Edits to a nanobody against a Nitrospirota response regulatory domain-containing protein

The target was a response regulatory domain-containing protein from a Nitrospirota bacterium.

Target sequence: MSGERILIVEDEAIQGMAAKDVLAKDGYDVMPVPFTGEEAIELIEQSPPDLAIIDITLGDEIDGIQVARHLLKKHKVPIIYLTAHTDDETIDEAKKTEPFGFIYKPCEDRDLLKMVDEALKDTDT

Starting nanobody sequence: QVQLVESGGGLVQAGGSLRLSCTASGRRVGFLPIAWFRQAPGKERDRVSAIQLLNGQTWYHDSVKGRFTISRDNAKNTVYLQMNSLKPEDTAVYYCAADRAGVSTNPERWDYWGQGTQVTVSS

Modelled complex:
């Protein structure tokens, strides 16, 4: 529960920092919040997280699904997608990364914390 | 694996009410979105109602708004569909379904399904 390293990938700075604050208050070790997919990949290469919360839409060059694919090439890390998108095509592509789950914006702090906690427990077999 | 078991179907006269239950068991069942689908004879399987279990947000098909209510009992891992003011056109097999994303109206995009329960509304 506490001390796990969390990556948050979110191009909206206020939303990313809000999520970071919520998780840090609950005892997680939240990594610096990258604003681009390229920055996220650089952070992952330096030190992988224990769990990643990824906004699917980050920009045209490297999106959140591509960040997830990069992380999963070398690490078994649960992915939680945080998104406003509900279209079938986007969800189908995200599902190919076998994420733990989806949180749809806007979300309550309570719900974010519950999903993160459960995702971390699910990997502790 | 997730198992879904429906109950509560039956025969009822038009204007009557039924309550369907879907009990979920297995891994992560408290965090999976759940929907009710129905399939009338000769028709495609359509989504009737859905509930996002994390935040409790609900969805209803226009044909059932104001008549059907979806709800959840977290202690029992059970989702209910309260069906009031039933019409003969509500006659169908009702299916409970669960899915990690839980947003599609396309039944092919839902990972887990119950066996279905028959609802018959006579005139």
């Amino acid at each position: 529960m506490s001390g796990e390293r969390i990556l948050i990938v979110e191009d909206e700075a206020i939303q990313g920092m809000a999520a970071k604050d919520v998780l840090a208050k609950d005892g997680y070790d939240v990594m610096p919040v990258p604003f681009t997919g390229e920055e996220a990949i650089e952070l992952i290469e330096q030190s992988p997280p224990d769990l990643a919360i990824i906004d699917i839409t980050l920009g045209d060059e490297i999106d959140g699904i591509q960040v997830a694919r990069h992380l999963l090439k070398k690490h078994k890390v649960p992915i939680i997608y945080l998104t406003a998108h509900t279209d079938d095509e986007t969800i189908d592509e995200a599902k190919k990364t076998e994420p733990f789950g989806f949180i749809y914006k806007p979300c309550e702090d309570r719900d974010l914390l519950k999903m993160v906690d459960e995702a971390l427990k699910d990997t502790d077999t | 694996q997730v198992q879904l078991v429906e109950s509560g179907g039956g025969l009822v006269q038009a204007g009557g009410s039924l309550r369907l239950s879907c009990t979920a068991s297995g891994r992560r069942v408290g965090f999976l979105p759940i929907a009710w689908f129905r399939q009338a004879p000769g028709k495609e399987r359509d989504r009737v109602s859905a509930i996002q279990l994390l935040n409790g947000q609900t969805w209803y098909h226009d044909s059932v708004k104001g008549r059907f209510t979806i709800s959840r009992d977290n202690a029992k891992n059970t989702v209910y569909l309260q069906m009031n003011s039933l019409k003969p056109e509500d006659t169908a097999v009702y299916y409970c379904a669960a899915d990690r994303a839980g947003v599609s109206t396309n039944p092919e995009r839902w990972d887990y399904w119950g066996q279905g329960t028959q609802v018959t509304v006579s005139s």

All structures and binding outcomes described here were computed, not measured in experiments.

Step 1. The binder received G30L and P33A in CDR1, where neither old residue made steady contact, and V103I in CDR3, where valine touched target Thr86 and Tyr104. Introducing these edits raised predicted affinity, and all were carried forward. Binder Ile103 additionally reached target Ile91, Leu30 grazed target Lys114, and Phe31 gained target Phe100. No single edit could be credited.

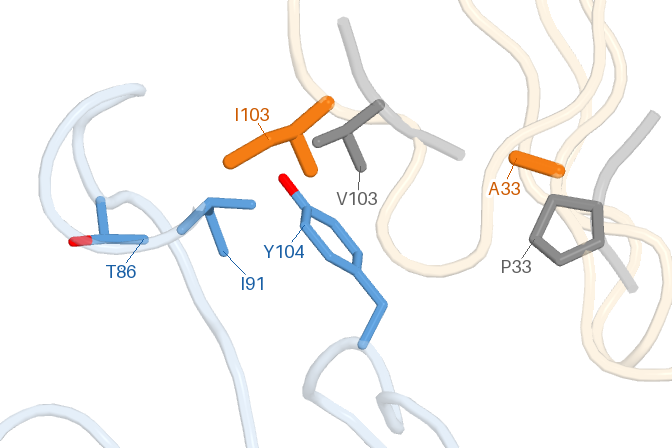
V103I and P33A with target Thr86, Ile91 and Tyr104; old side chains are gray, new ones orange and target residues blue. Each close-up shows one of several predicted models, with close polar atoms joined by dashes; the discussion ignores those that don't recur across predictions.

Step 2. I103V reverted the isoleucine lying against target Thr86, Ile91 and Tyr104. Put simply, the binder was predicted to stick much as before, and isoleucine stayed. Valine lost the Ile91 contact, suggesting that this contact alone did not explain the earlier gain.

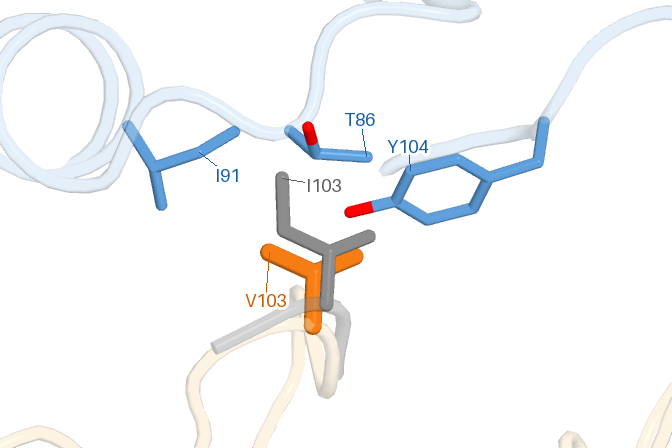
I103V beside target Thr86, Ile91 and Tyr104.

Step 3. R100S, S104K and D111T altered CDR3 residues that had, respectively, hydrogen-bonded to the target's Pro99 backbone, hydrogen-bonded to its Asp88 and formed a salt bridge with its Lys95. Predicted binding was far worse than that of the best design so far. The binder could not be placed reliably, so no contacts could explain the loss.

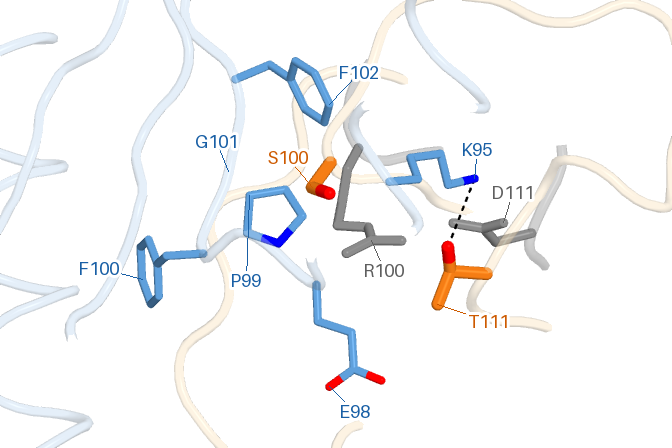
R100S and D111T near target Lys95, Pro99 and Phe102.

Step 4. R109Y replaced a CDR3 arginine that formed salt bridges with target Asp88 and Asp92. The modelled complex was likely looser than with the best design so far. Tyrosine kept the packing on both aspartates and a backbone hydrogen bond to target Lys95, which pointed to lost charge pairing with this acidic helix.

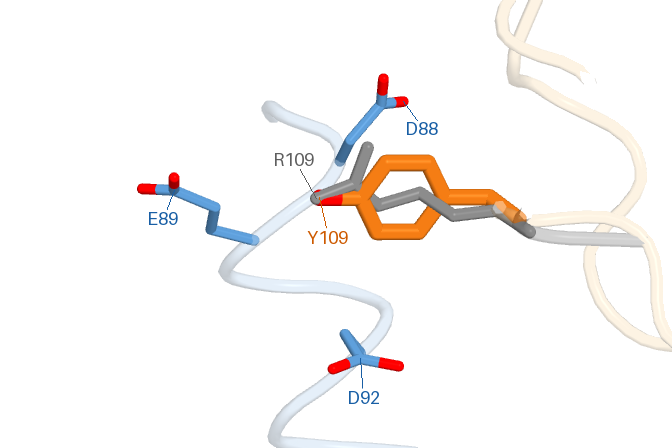
R109Y beside target Asp88 and Asp92.

Step 5. F31Q, R100L and I103M came together. The phenylalanine had touched target Phe100, Lys114, Met115 and Glu118, the arginine target Pro99 and Phe102, and the isoleucine target Thr86, Ile91 and Tyr104. Introducing them lowered predicted affinity. The binder shifted: glutamine retained only Phe100, leucine lost the Pro99 hydrogen bond, and methionine left Thr86. Any of these could have contributed.

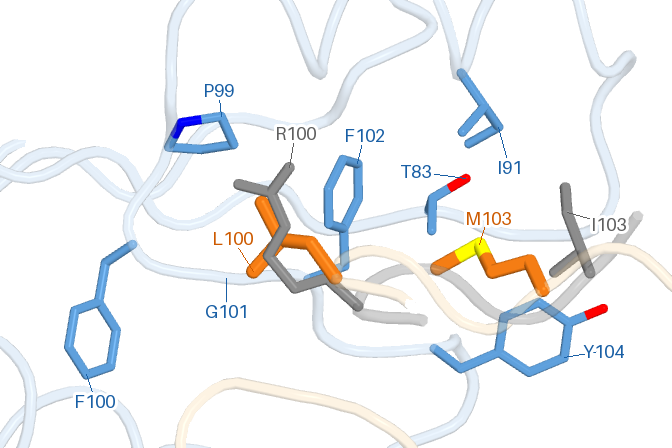
I103M and R100L with target Ile91, Pro99, Phe102 and Tyr104.

Step 6. R28K, R109Y and D111E changed residues that had contacted target Phe100, the Asp88 and Asp92 pair, and Lys95, respectively. The binder was predicted to stick about as tightly as before, and the edits were not kept. Binder Lys28 gained a salt bridge to target Asp122, perhaps offsetting those lost at the other two positions.

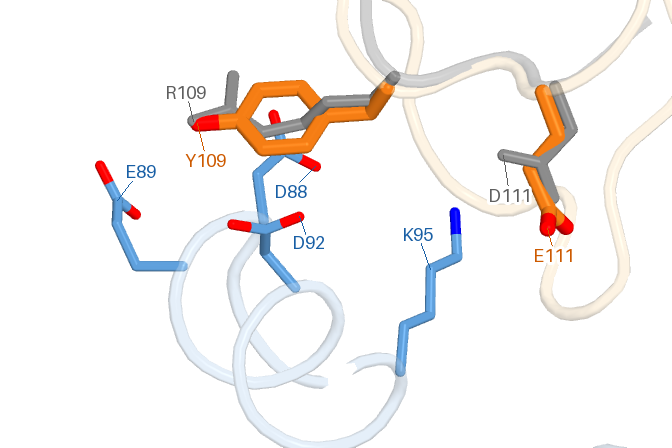
R109Y and D111E with target Asp88, Asp92 and Lys95.

Step 7. R27Y, R28W and R109Q replaced arginines that had, in turn, grazed target Asp124, rested on target Phe100 and paired with target Asp88 and Asp92. Computed binding was worse than that of the best design so far. Binder Tyr27 made no lasting contact, Trp28 lay against target Asp122, and Gln109 formed no salt bridges. Removing positive charge near acidic target residues was a plausible cause.

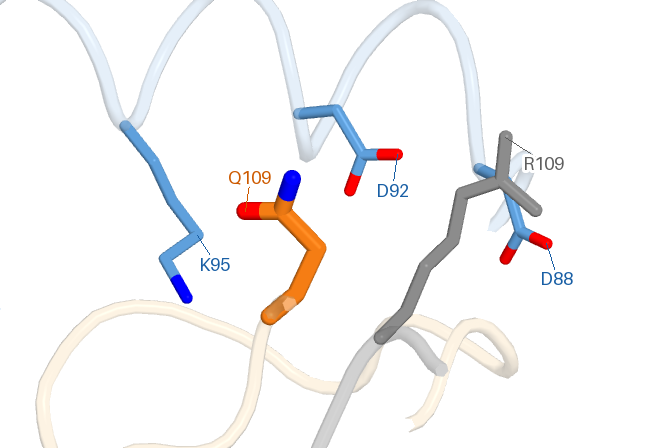
R109Q near target Asp88, Asp92 and Lys95.

Step 8. R109F again replaced the arginine paired with target Asp88 and Asp92. The complex was predicted to be looser than with the best design so far. Like tyrosine, phenylalanine touched both aspartates, suggesting that packing alone could not substitute for charge.

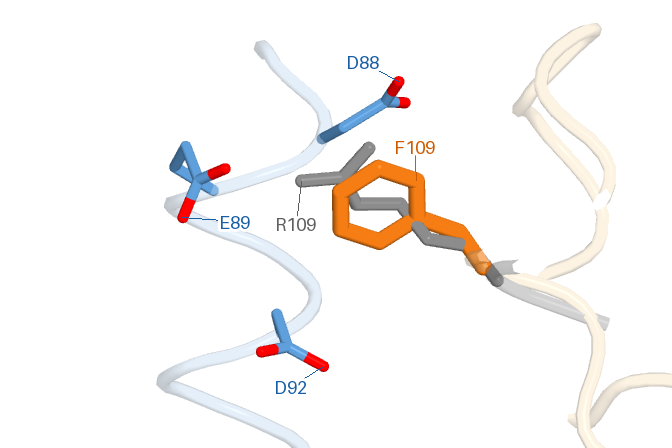
R109F beside target Asp88 and Asp92.

Step 9. R27G and Q57L changed residues that only brushed target Asp124 and Tyr104, respectively, while I103L changed the isoleucine on target Thr86, Ile91 and Tyr104. Introducing the three lowered expected affinity. Binder Gly27 and Leu57 made no steady contact, and Leu103, like methionine earlier, lost target Thr86. A beta-branched side chain may fit better there, although that edit was not isolated.

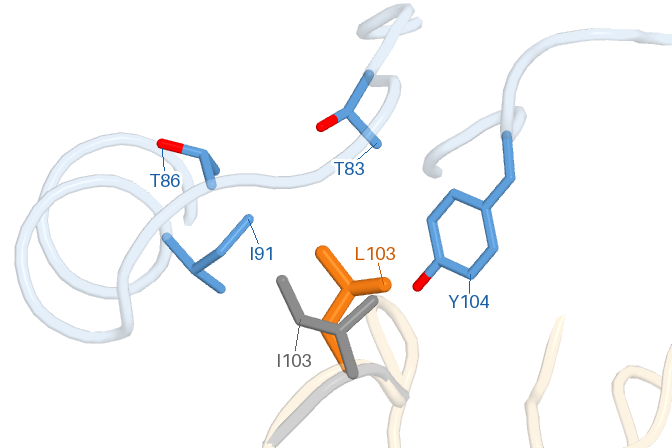
I103L with target Thr86, Ile91 and Tyr104.

Step 10. L54W enlarged a CDR2 leucine resting on target Asp111. Put simply, the binder was predicted to stick less tightly. Tryptophan added contacts with target Ile103 and Met115, but binder Ala101 lost target Ile91. The bulky indole may have disturbed the fit elsewhere.

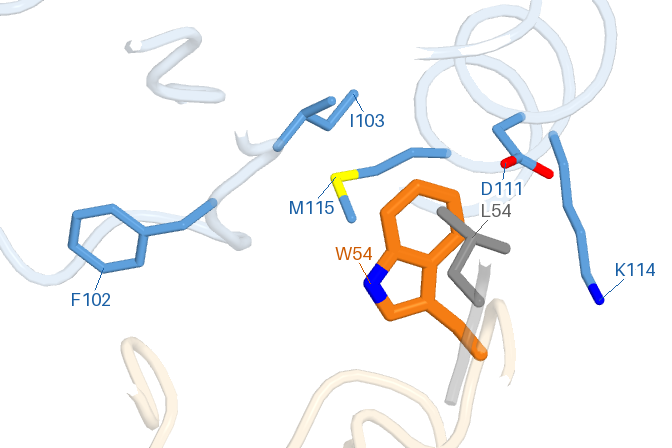
L54W with target Ile103, Asp111 and Met115.

Step 11. A101F replaced a CDR3 alanine lying against target Ile91 and Phe102. Predicted binding fell below that of the best design so far. The ring touched target Lys95, Pro99, Gly101 and Phe102, while binder Arg100 lost its contacts and binder Ile103 left target Thr86. The larger residue probably displaced its neighbors.

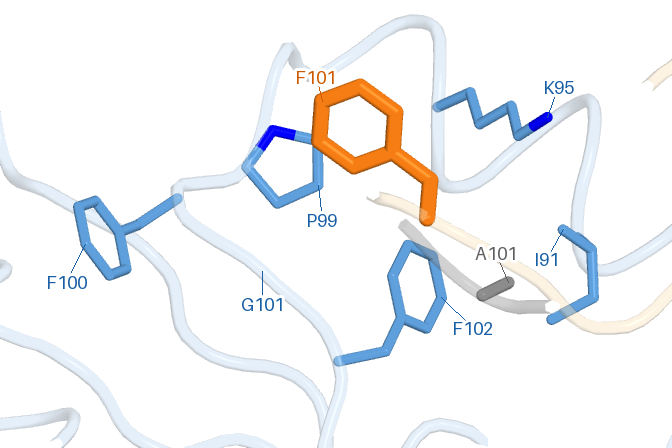
A101F among target Ile91, Lys95, Pro99 and Phe102.

Step 12. A33P and L53G, at positions without steady target contact, accompanied R109Y at the arginine bridging target Asp88 and Asp92. The modelled complex was likely far looser than with the best design so far. Both salt bridges disappeared, and binder Ile103 left target Thr86. Contacts did not clearly explain why the loss exceeded that of R109Y alone; altered loop shape was one possibility.

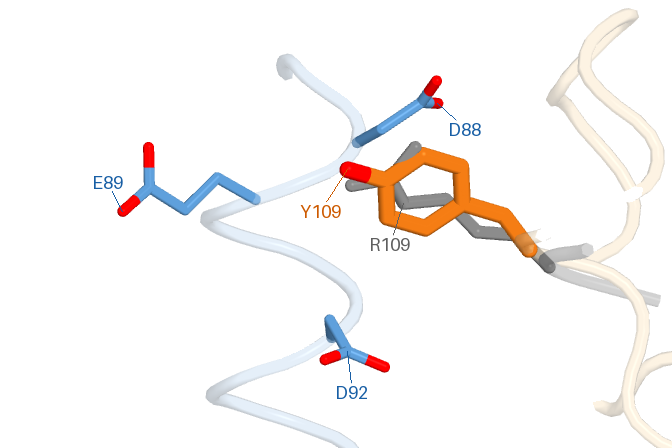
R109Y near target Asp88, Glu89 and Asp92.

Step 13. R100I replaced the arginine that hydrogen-bonded to the target's Pro99 backbone and leaned on its Phe102. Introducing it raised predicted affinity, and it was carried forward. Isoleucine lay against target Gly101 and Phe102. A compact hydrophobic group apparently suited this strand enough to outweigh losing both the hydrogen bond and the salt bridge from binder Asp111 to target Lys95.

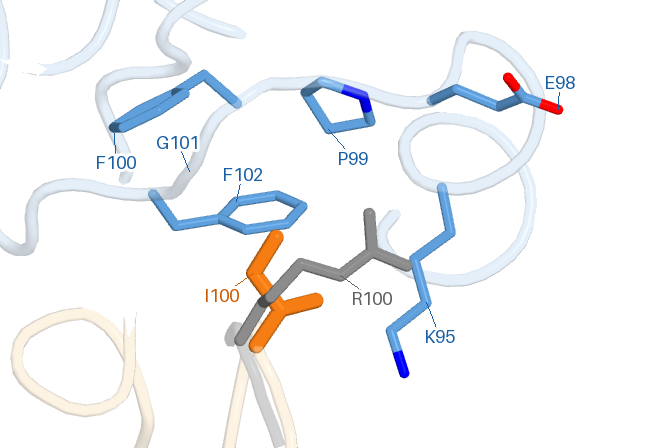
R100I with target Pro99, Gly101 and Phe102.

Step 14. R109K exchanged the arginine paired with target Asp88 and Asp92 for lysine. The binder was predicted to stick about as well as before, and arginine stayed. Lysine touched both aspartates and kept the Asp92 salt bridge, suggesting that either positive side chain could serve.

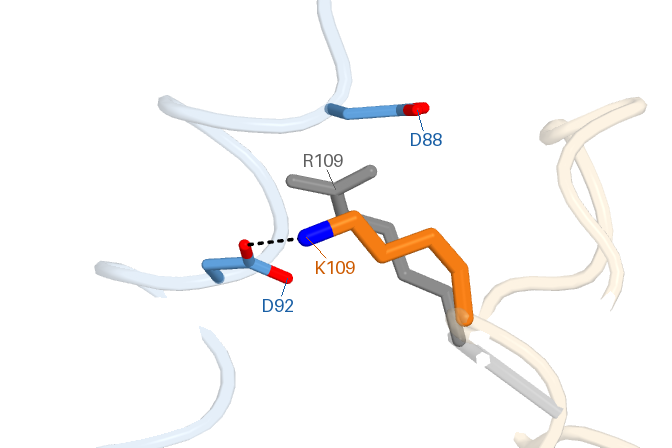
R109K beside target Asp88 and Asp92.

Step 15. F31K replaced the CDR1 ring lying on target Phe100, Met115 and Glu118. Computed binding was worse than that of the best design so far. Lysine kept only Phe100, and neighboring CDR1 residues also lost contacts. As with glutamine, a flexible polar side chain seemed unable to cover this partly hydrophobic patch.

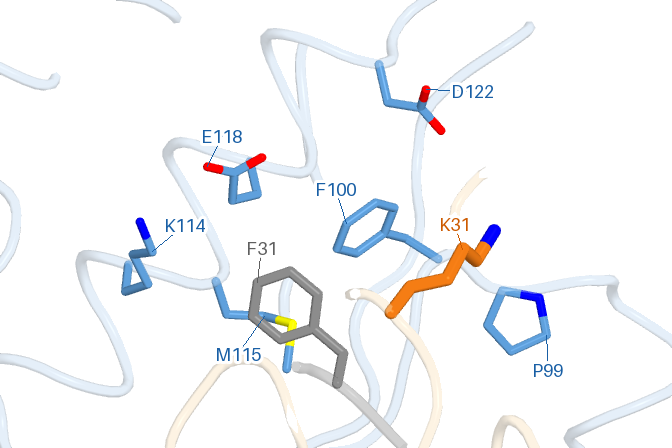
F31K with target Phe100, Met115 and Glu118.

Step 16. L30G, L53G and L54Y replaced three leucines, of which the first touched target Lys114, the second had no steady partner and the third touched target Asp111. The modelled complex was likely tighter than with the best design so far, and the edits were kept. Binder Tyr54 packed against target Ile103, Asp111 and Met115 and hydrogen-bonded to the target's Tyr104 backbone, a bond tryptophan had not made. Neither glycine made steady contact, and binder Arg27 moved from target Asp122 to Phe100. The tyrosine plausibly helped, but its effect was not separated from that of the glycines.

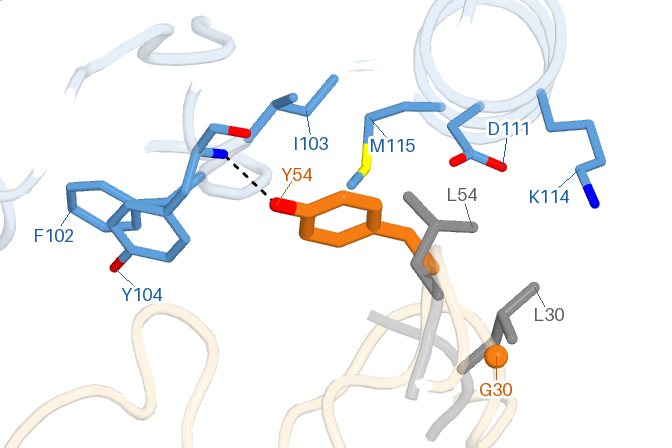
L54Y and L30G with target Ile103, Tyr104, Asp111, Lys114 and Met115.

The design from step 16 was the best overall, with far better predicted binding than the start. It carried P33A, L53G, L54Y, R100I and V103I, position 30 having returned to glycine. Residue numbers run sequentially along each chain and follow no antibody scheme.

Final sequence: QVQLVESGGGLVQAGGSLRLSCTASGRRVGFLAIAWFRQAPGKERDRVSAIQGYNGQTWYHDSVKGRFTISRDNAKNTVYLQMNSLKPEDTAVYYCAADIAGISTNPERWDYWGQGTQVTVSS

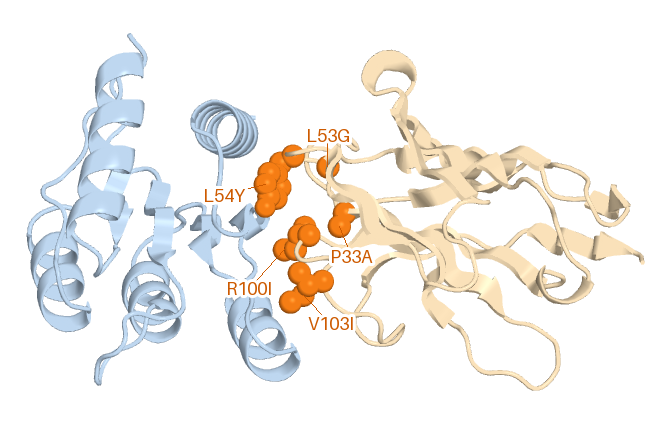
The final complex, with the target pale blue, the binder pale orange and side chains that differ from the start as orange spheres.

The predictions favored a binder that covered the target's strand from Gly101 to Tyr104 with well-fitted hydrophobic groups and matched the charges on an adjacent helix. In CDR3 this meant isoleucine at 100 and a small alanine at 101 against target Phe102, isoleucine or valine at 103 against target Thr86 and Tyr104, and arginine or lysine at 109 facing target Asp88 and Asp92. Binder Asp99 and Asp111 paired with target Lys95 in the final model, and binder Ser104 hydrogen-bonded to target Asp88, although none was edited alone. Outside CDR3, the predictions favored phenylalanine at 31 against target Met115 and Glu118, and tyrosine at 54 in the company of glycines at 30 and 53. They disfavored uncharged residues at 109 unless offset elsewhere, flexible polar residues at 31, phenylalanine at 101 and tryptophan at 54. The last two touched more target residues yet lowered predicted affinity, so fit appeared to matter more than added bulk.